Reshaping a minibinder against a bacterial family 1 glycosyl transferase

Target sequence: MKISIGTNIQEGPWGGGNLFAINFKEFLESNGHKVVFNLDDEDIDIILLTEPRRTSPSSAFTNYNVQDYILYRNPDALAVHRINECDEHKDTNFINKYIAFANRCADATVFVSSWIKDIYVNYEHIENKPYEVILAGANKNIFNANNLVKWNKKINLN

Starting binder sequence: GITRFFQVEVEDEDEDAEVDVEVALKITLLDDGKISVRVEELVINKENPEDVSLRAKDIELDDVDELIELIKYIKSGGRVVGPDDEIN

The site on the glycosyl transferase was a mostly helical surface, where the aromatic residues Tyr64, Phe94, Tyr98 and Phe101 lay among charged ones. The 88-residue binder met it mainly with four strands. Binder Ala24, Leu42 and Leu54 rested against target Phe101, while binder Glu22, Lys26 and Glu40 formed salt bridges with target Arg54, Glu127 and Arg104, respectively. All structures and binding effects described here were computed, not measured.

In step 1, variant Leu54Trp behaved as a greatly improved binder in the predictions and became the incumbent, the best design so far. Leucine on the fourth strand had reached only target Phe101, whereas tryptophan also lay against Lys97, Ala100, Arg104 and His125. Its broad ring probably covered surface that leucine left exposed. Binder Val52 also gained a backbone hydrogen bond to target Lys97, and binder Ile87 met target His125.

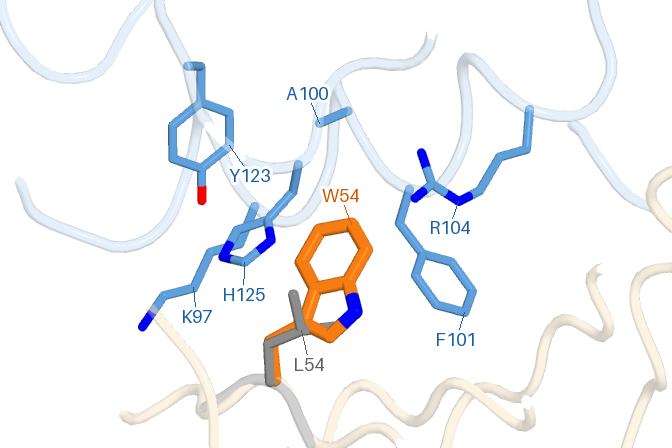
Leu54Trp, with the old side chain gray, the new one orange, and target Lys97, Ala100, Phe101, Arg104, Tyr123 and His125 blue. Here and below, any dashes link polar atoms that lie close in one sampled model; the description keeps to bonds found in a majority of the models.

In step 2, the Glu22Asp and Leu42Phe variant was predicted to bind far worse than the incumbent. Binder Glu22 had touched target Phe101 and hydrogen-bonded to Tyr64, while binder Leu42 sat among target Lys97, Tyr98 and Phe101. The variant could not be placed reliably on the target. The shorter acid may have fallen short, or the ring may have crowded a snug space.

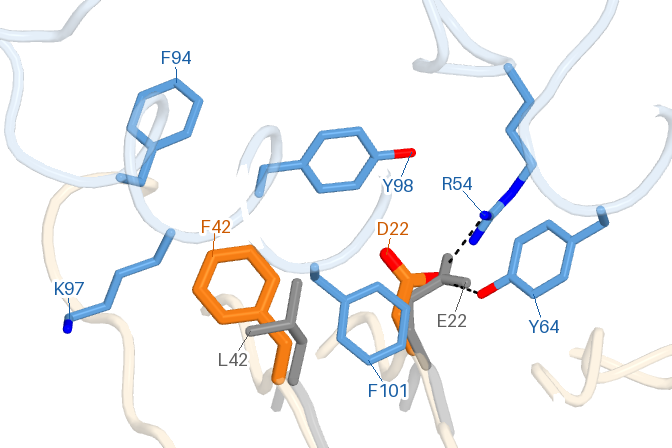
Leu42Phe and Glu22Asp with target Arg54, Tyr64, Lys97, Tyr98 and Phe101.

With Val23Met in step 3, predicted binding went down. Both side chains at this second-strand position only grazed target Tyr64 and Phe101, so the contacts did not explain the loss.

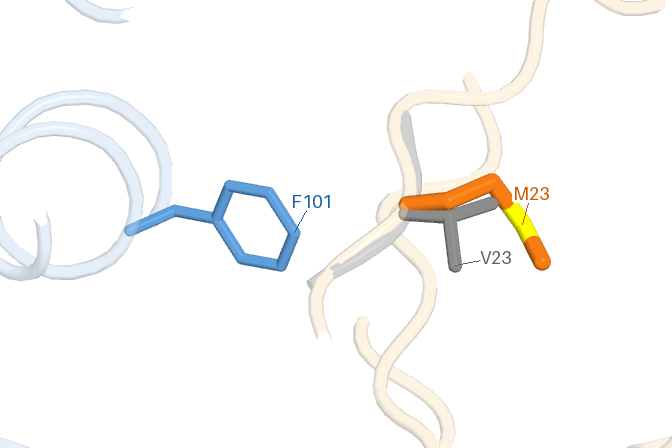
Val23Met beside target Phe101.

In step 4, Phe6Leu with Trp54Phe was expected to weaken the complex greatly. Binder Phe6 had leaned on target Gln67 and Leu71, and binder Trp54 had covered the patch around target Phe101. No dependable arrangement of the complex emerged. Both mutations shrank hydrophobic side chains, making lost packing a plausible cause.

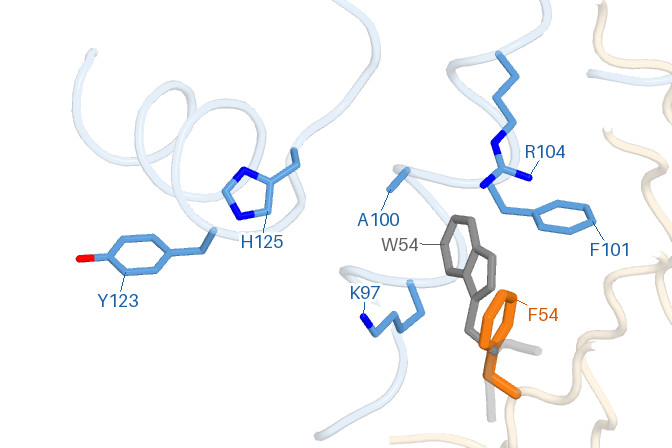
Trp54Phe among target Lys97, Ala100, Phe101, Arg104, Tyr123 and His125.

In step 5, variant Ile44Phe was modelled as a compromised binder. The ring touched target Tyr98 from the third strand, as isoleucine had, but binder Val52 lost its backbone hydrogen bond to target Lys97. The extra bulk may have nudged the adjoining strand without finding a new partner.

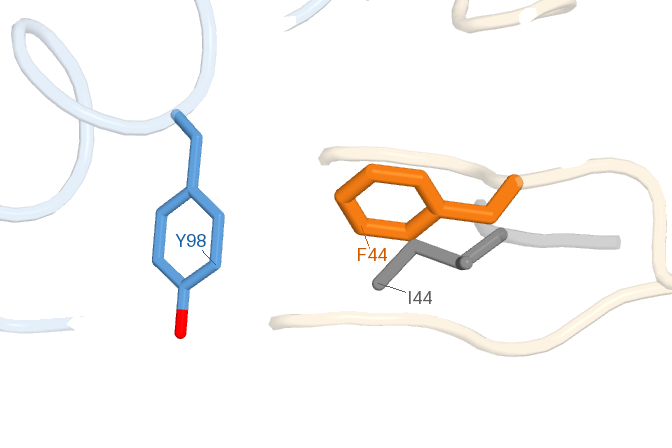
Ile44Phe beside target Tyr98.

In step 6, the Pro49Asp and Arg55Tyr variant was predicted to bind better than the incumbent, and both mutations were carried forward. Binder Pro49, in a loop, had merely brushed target Tyr98. Aspartate formed a salt bridge with target Arg53, a hydrogen bond to Thr55 and a backbone hydrogen bond to Tyr98. Binder position 55 made no lasting contact before or after, so the aspartate was the likelier contributor, though it was not tested alone. Around target Tyr64, binder Val23 gained a backbone hydrogen bond while binder Glu22 lost its hydrogen bond.

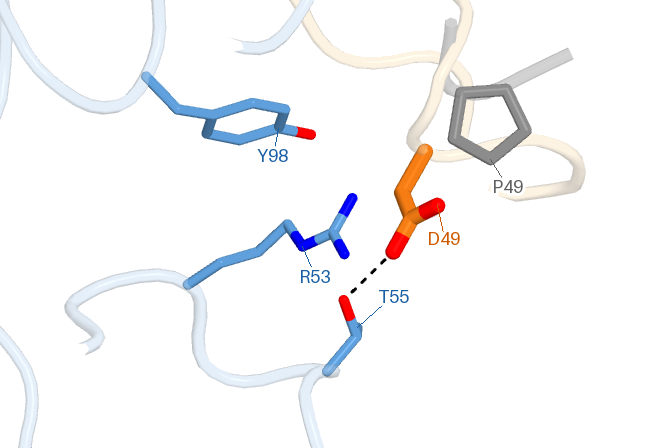
Pro49Asp with target Arg53, Thr55 and Tyr98.

With Phe5Lys, Glu40Gly and Leu42Val in step 7, computed binding fell sharply, and the binder's placement became uncertain. The mutations put a positive charge where a ring had rested on target Arg104, removed the acid paired with that arginine, and shortened the side chain against target Lys97, Tyr98 and Phe101. Any of these could have hurt.

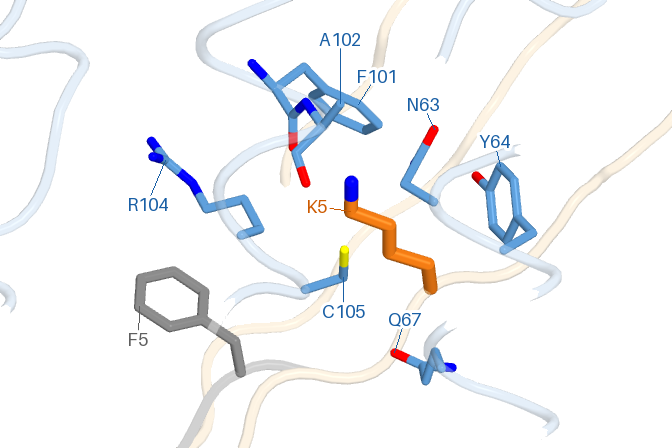
Phe5Lys, laid onto the earlier design's pose, with target residues including Tyr64, Gln67, Phe101 and Arg104.

In step 8, Glu40Tyr was expected to weaken the complex. From the third strand, tyrosine lay against target Phe101 and Arg104 and hydrogen-bonded to Arg104 and Glu127, but the glutamate's salt bridge was gone. Binder Trp54 also lost contact with target Phe101, and binder Val23 its backbone bond to target Tyr64. The new contacts apparently did not repay the lost charge pairing and disturbed packing.

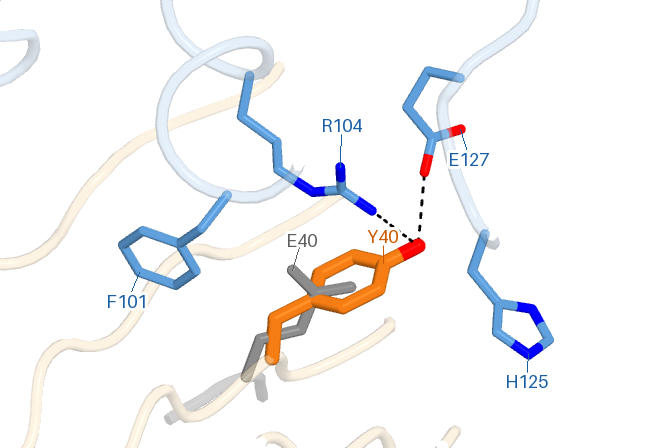
Glu40Tyr with target Phe101, Arg104, His125 and Glu127.

In step 9, variant Phe5Gln behaved as a poorer binder in the predictions. Glutamine on the first strand stayed against target Arg104 and exchanged packing on Glu127 for a hydrogen bond. Meanwhile, binder Lys26 lost its salt bridge to target Glu127, and binder Phe6 came away from target Leu71. A flat ring may have supported this region better than a flexible amide.

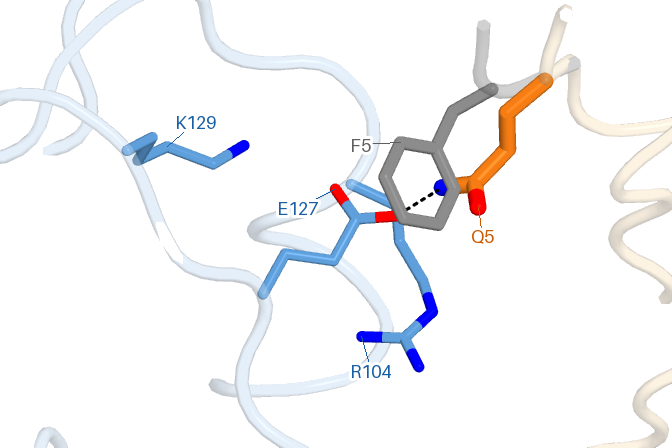
Phe5Gln with target Arg104, Glu127 and Lys129.

In step 10, the Phe6Leu, Gln7Met and Ser76Arg variant was predicted to bind better than the incumbent and replaced it. Binder Met7 gave up glutamine's hydrogen bonds to target Asn63 and the Phe101 backbone, but packed against Phe101 while keeping the contacts with Tyr64 and Gln67. Binder Leu6 only skimmed target Gln67 and Leu71, and position 76, on the binder's helix, made no consistent contact. A nonpolar chain suiting the aromatic surface was a plausible explanation, although no mutation was isolated. The tolerance of Leu6 also suggested that Trp54Phe had been the main liability in step 4.

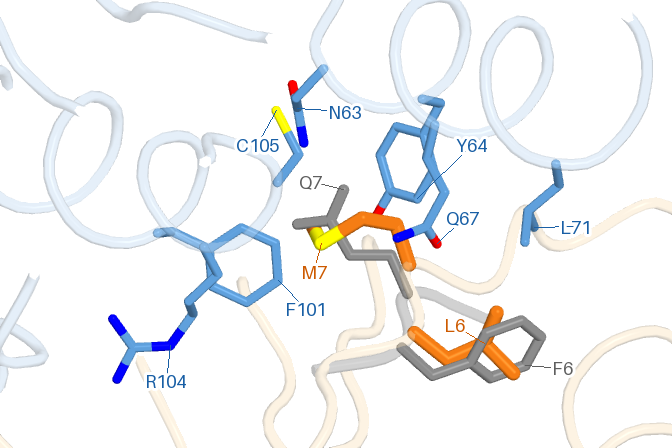
Gln7Met and Phe6Leu with target residues including Asn63, Tyr64, Gln67, Leu71 and Phe101.

With Phe5Tyr and Glu22Gln in step 11, predicted binding stayed roughly level, and the incumbent was retained. Binder Tyr5 kept the ring's packing on target Arg104 and Glu127 and added hydrogen bonds to them. Binder Gln22 still touched target Tyr64 and Phe101 but lacked the salt bridge to Arg54, and binder Asp49 lost its pairing with target Arg53. Gains and losses may have cancelled.

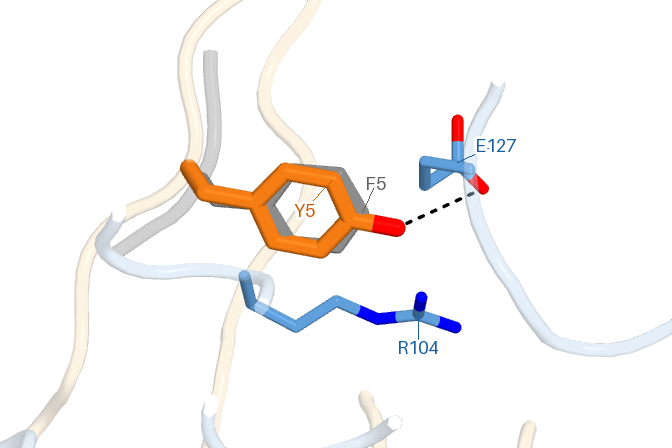
Phe5Tyr with target Arg104 and Glu127.

In step 12, Glu40Met with Asn88Gln was expected to weaken the complex severely. Methionine stayed against target Arg104 but could not pair with its charge. At the binder's C-terminus, glutamine lost the backbone hydrogen bonds that asparagine had made to target Tyr123 and His125, and binder Trp54 parted from Tyr123. The result fitted a preference for an acid at position 40, though the terminal mutation may have shared the blame.

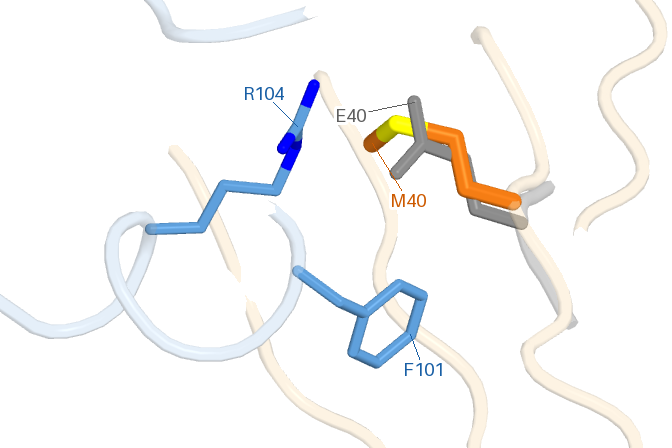
Glu40Met with target Phe101 and Arg104.

In step 13, the variant carrying Phe5Tyr, Leu6Met and Lys26His was modelled as a badly compromised binder. Binder His26 scarcely reached target Glu127, where lysine had made a salt bridge. Binder Tyr5 engaged only target Arg104, and binder Met6 remained marginal. Binder Trp54 and Ile87 also lost contact with target His125. Since Tyr5 had been tolerated in step 11, losing the long, charged lysine was the leading suspect, though unproven.

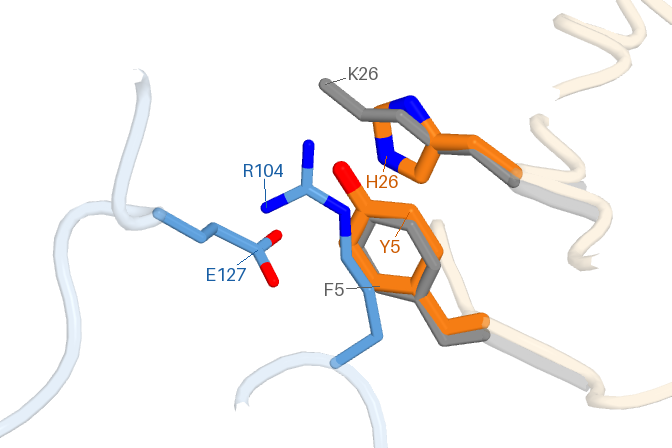
Phe5Tyr and Lys26His with target Arg104 and Glu127.

In step 14, the Arg38Lys and Val52Ile variant was predicted to bind about as well as the incumbent and was not adopted. Isoleucine reproduced valine's packing on target Phe94 and Tyr98 and its backbone bond to Lys97, while binder position 38 gave up only a faint touch on target His125. Binder Ile44 and Asp49 lost contacts with target Tyr98, at little apparent net cost.

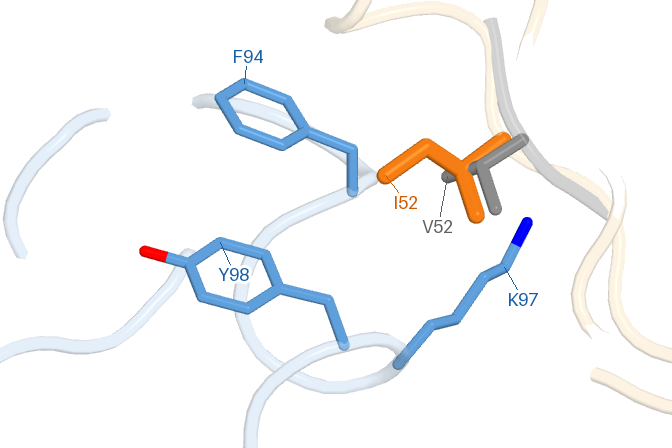
Val52Ile with target Phe94, Lys97 and Tyr98.

With Met7Val in step 15, computed binding went down. Valine preserved the contacts with target Tyr64 and Gln67 but no longer reached Phe101, and binder Trp54 slipped off target Tyr123. This suggested that methionine's length mattered as well as its nonpolar character.

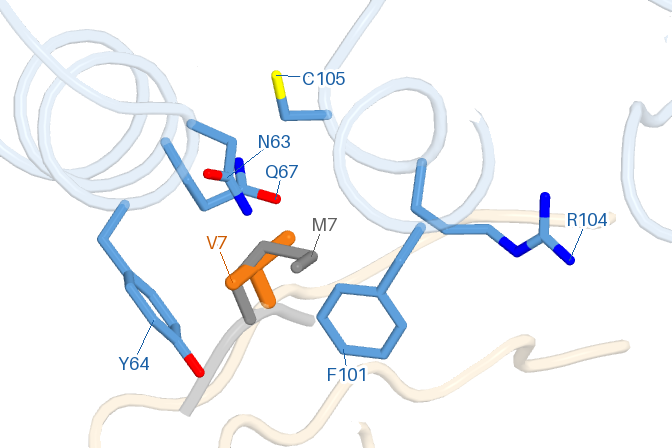
Met7Val with target residues including Tyr64, Gln67 and Phe101.

In step 16, Glu50Met was expected to weaken the complex greatly. Either side chain rested on target Phe94, but the neighbouring binder Asp49 lost its salt bridge to target Arg53 and its backbone bond to Tyr98. Binder Val52 also left Tyr98. The glutamate may have helped hold this loop in a useful shape.

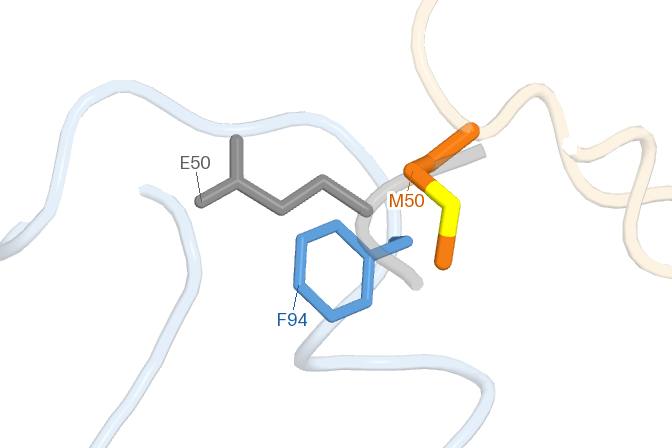
Glu50Met beside target Phe94.

The best design overall was the incumbent from step 10, predicted to bind far better than the start and modelled with a confident interface. It carried Phe6Leu, Gln7Met, Pro49Asp, Leu54Trp, Arg55Tyr and Ser76Arg.

Final sequence: GITRFLMVEVEDEDEDAEVDVEVALKITLLDDGKISVRVEELVINKENDEDVSWYAKDIELDDVDELIELIKYIKRGGRVVGPDDEIN

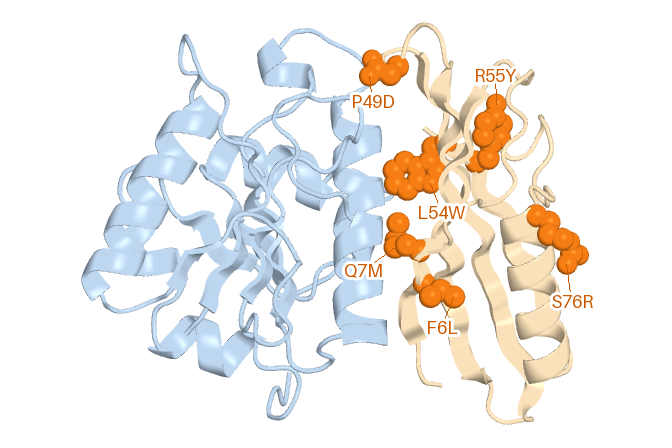
The whole final complex, with the target pale blue, the binder pale orange and the side chains that differ from the start as orange spheres.

The predictions favored a binder that surrounded target Phe101 with well-fitted nonpolar side chains. The clearest preference was for tryptophan at binder position 54, supported by a long methionine at 7 and an aromatic ring at 5, with aliphatic residues retained at 42, 44 and 52. Around this core they favored complementary charges: binder Glu40 facing target Arg104 and, on evidence from combined mutations only, binder Lys26 facing target Glu127 and binder Asp49 facing target Arg53. Binder Val23 and Glu50 were worth keeping despite their modest direct contacts. The predictions disfavored a ring at 44, an amide at 5, a short branched chain at 7, and trading the acid at 40 for a neutral residue, even one that made new contacts.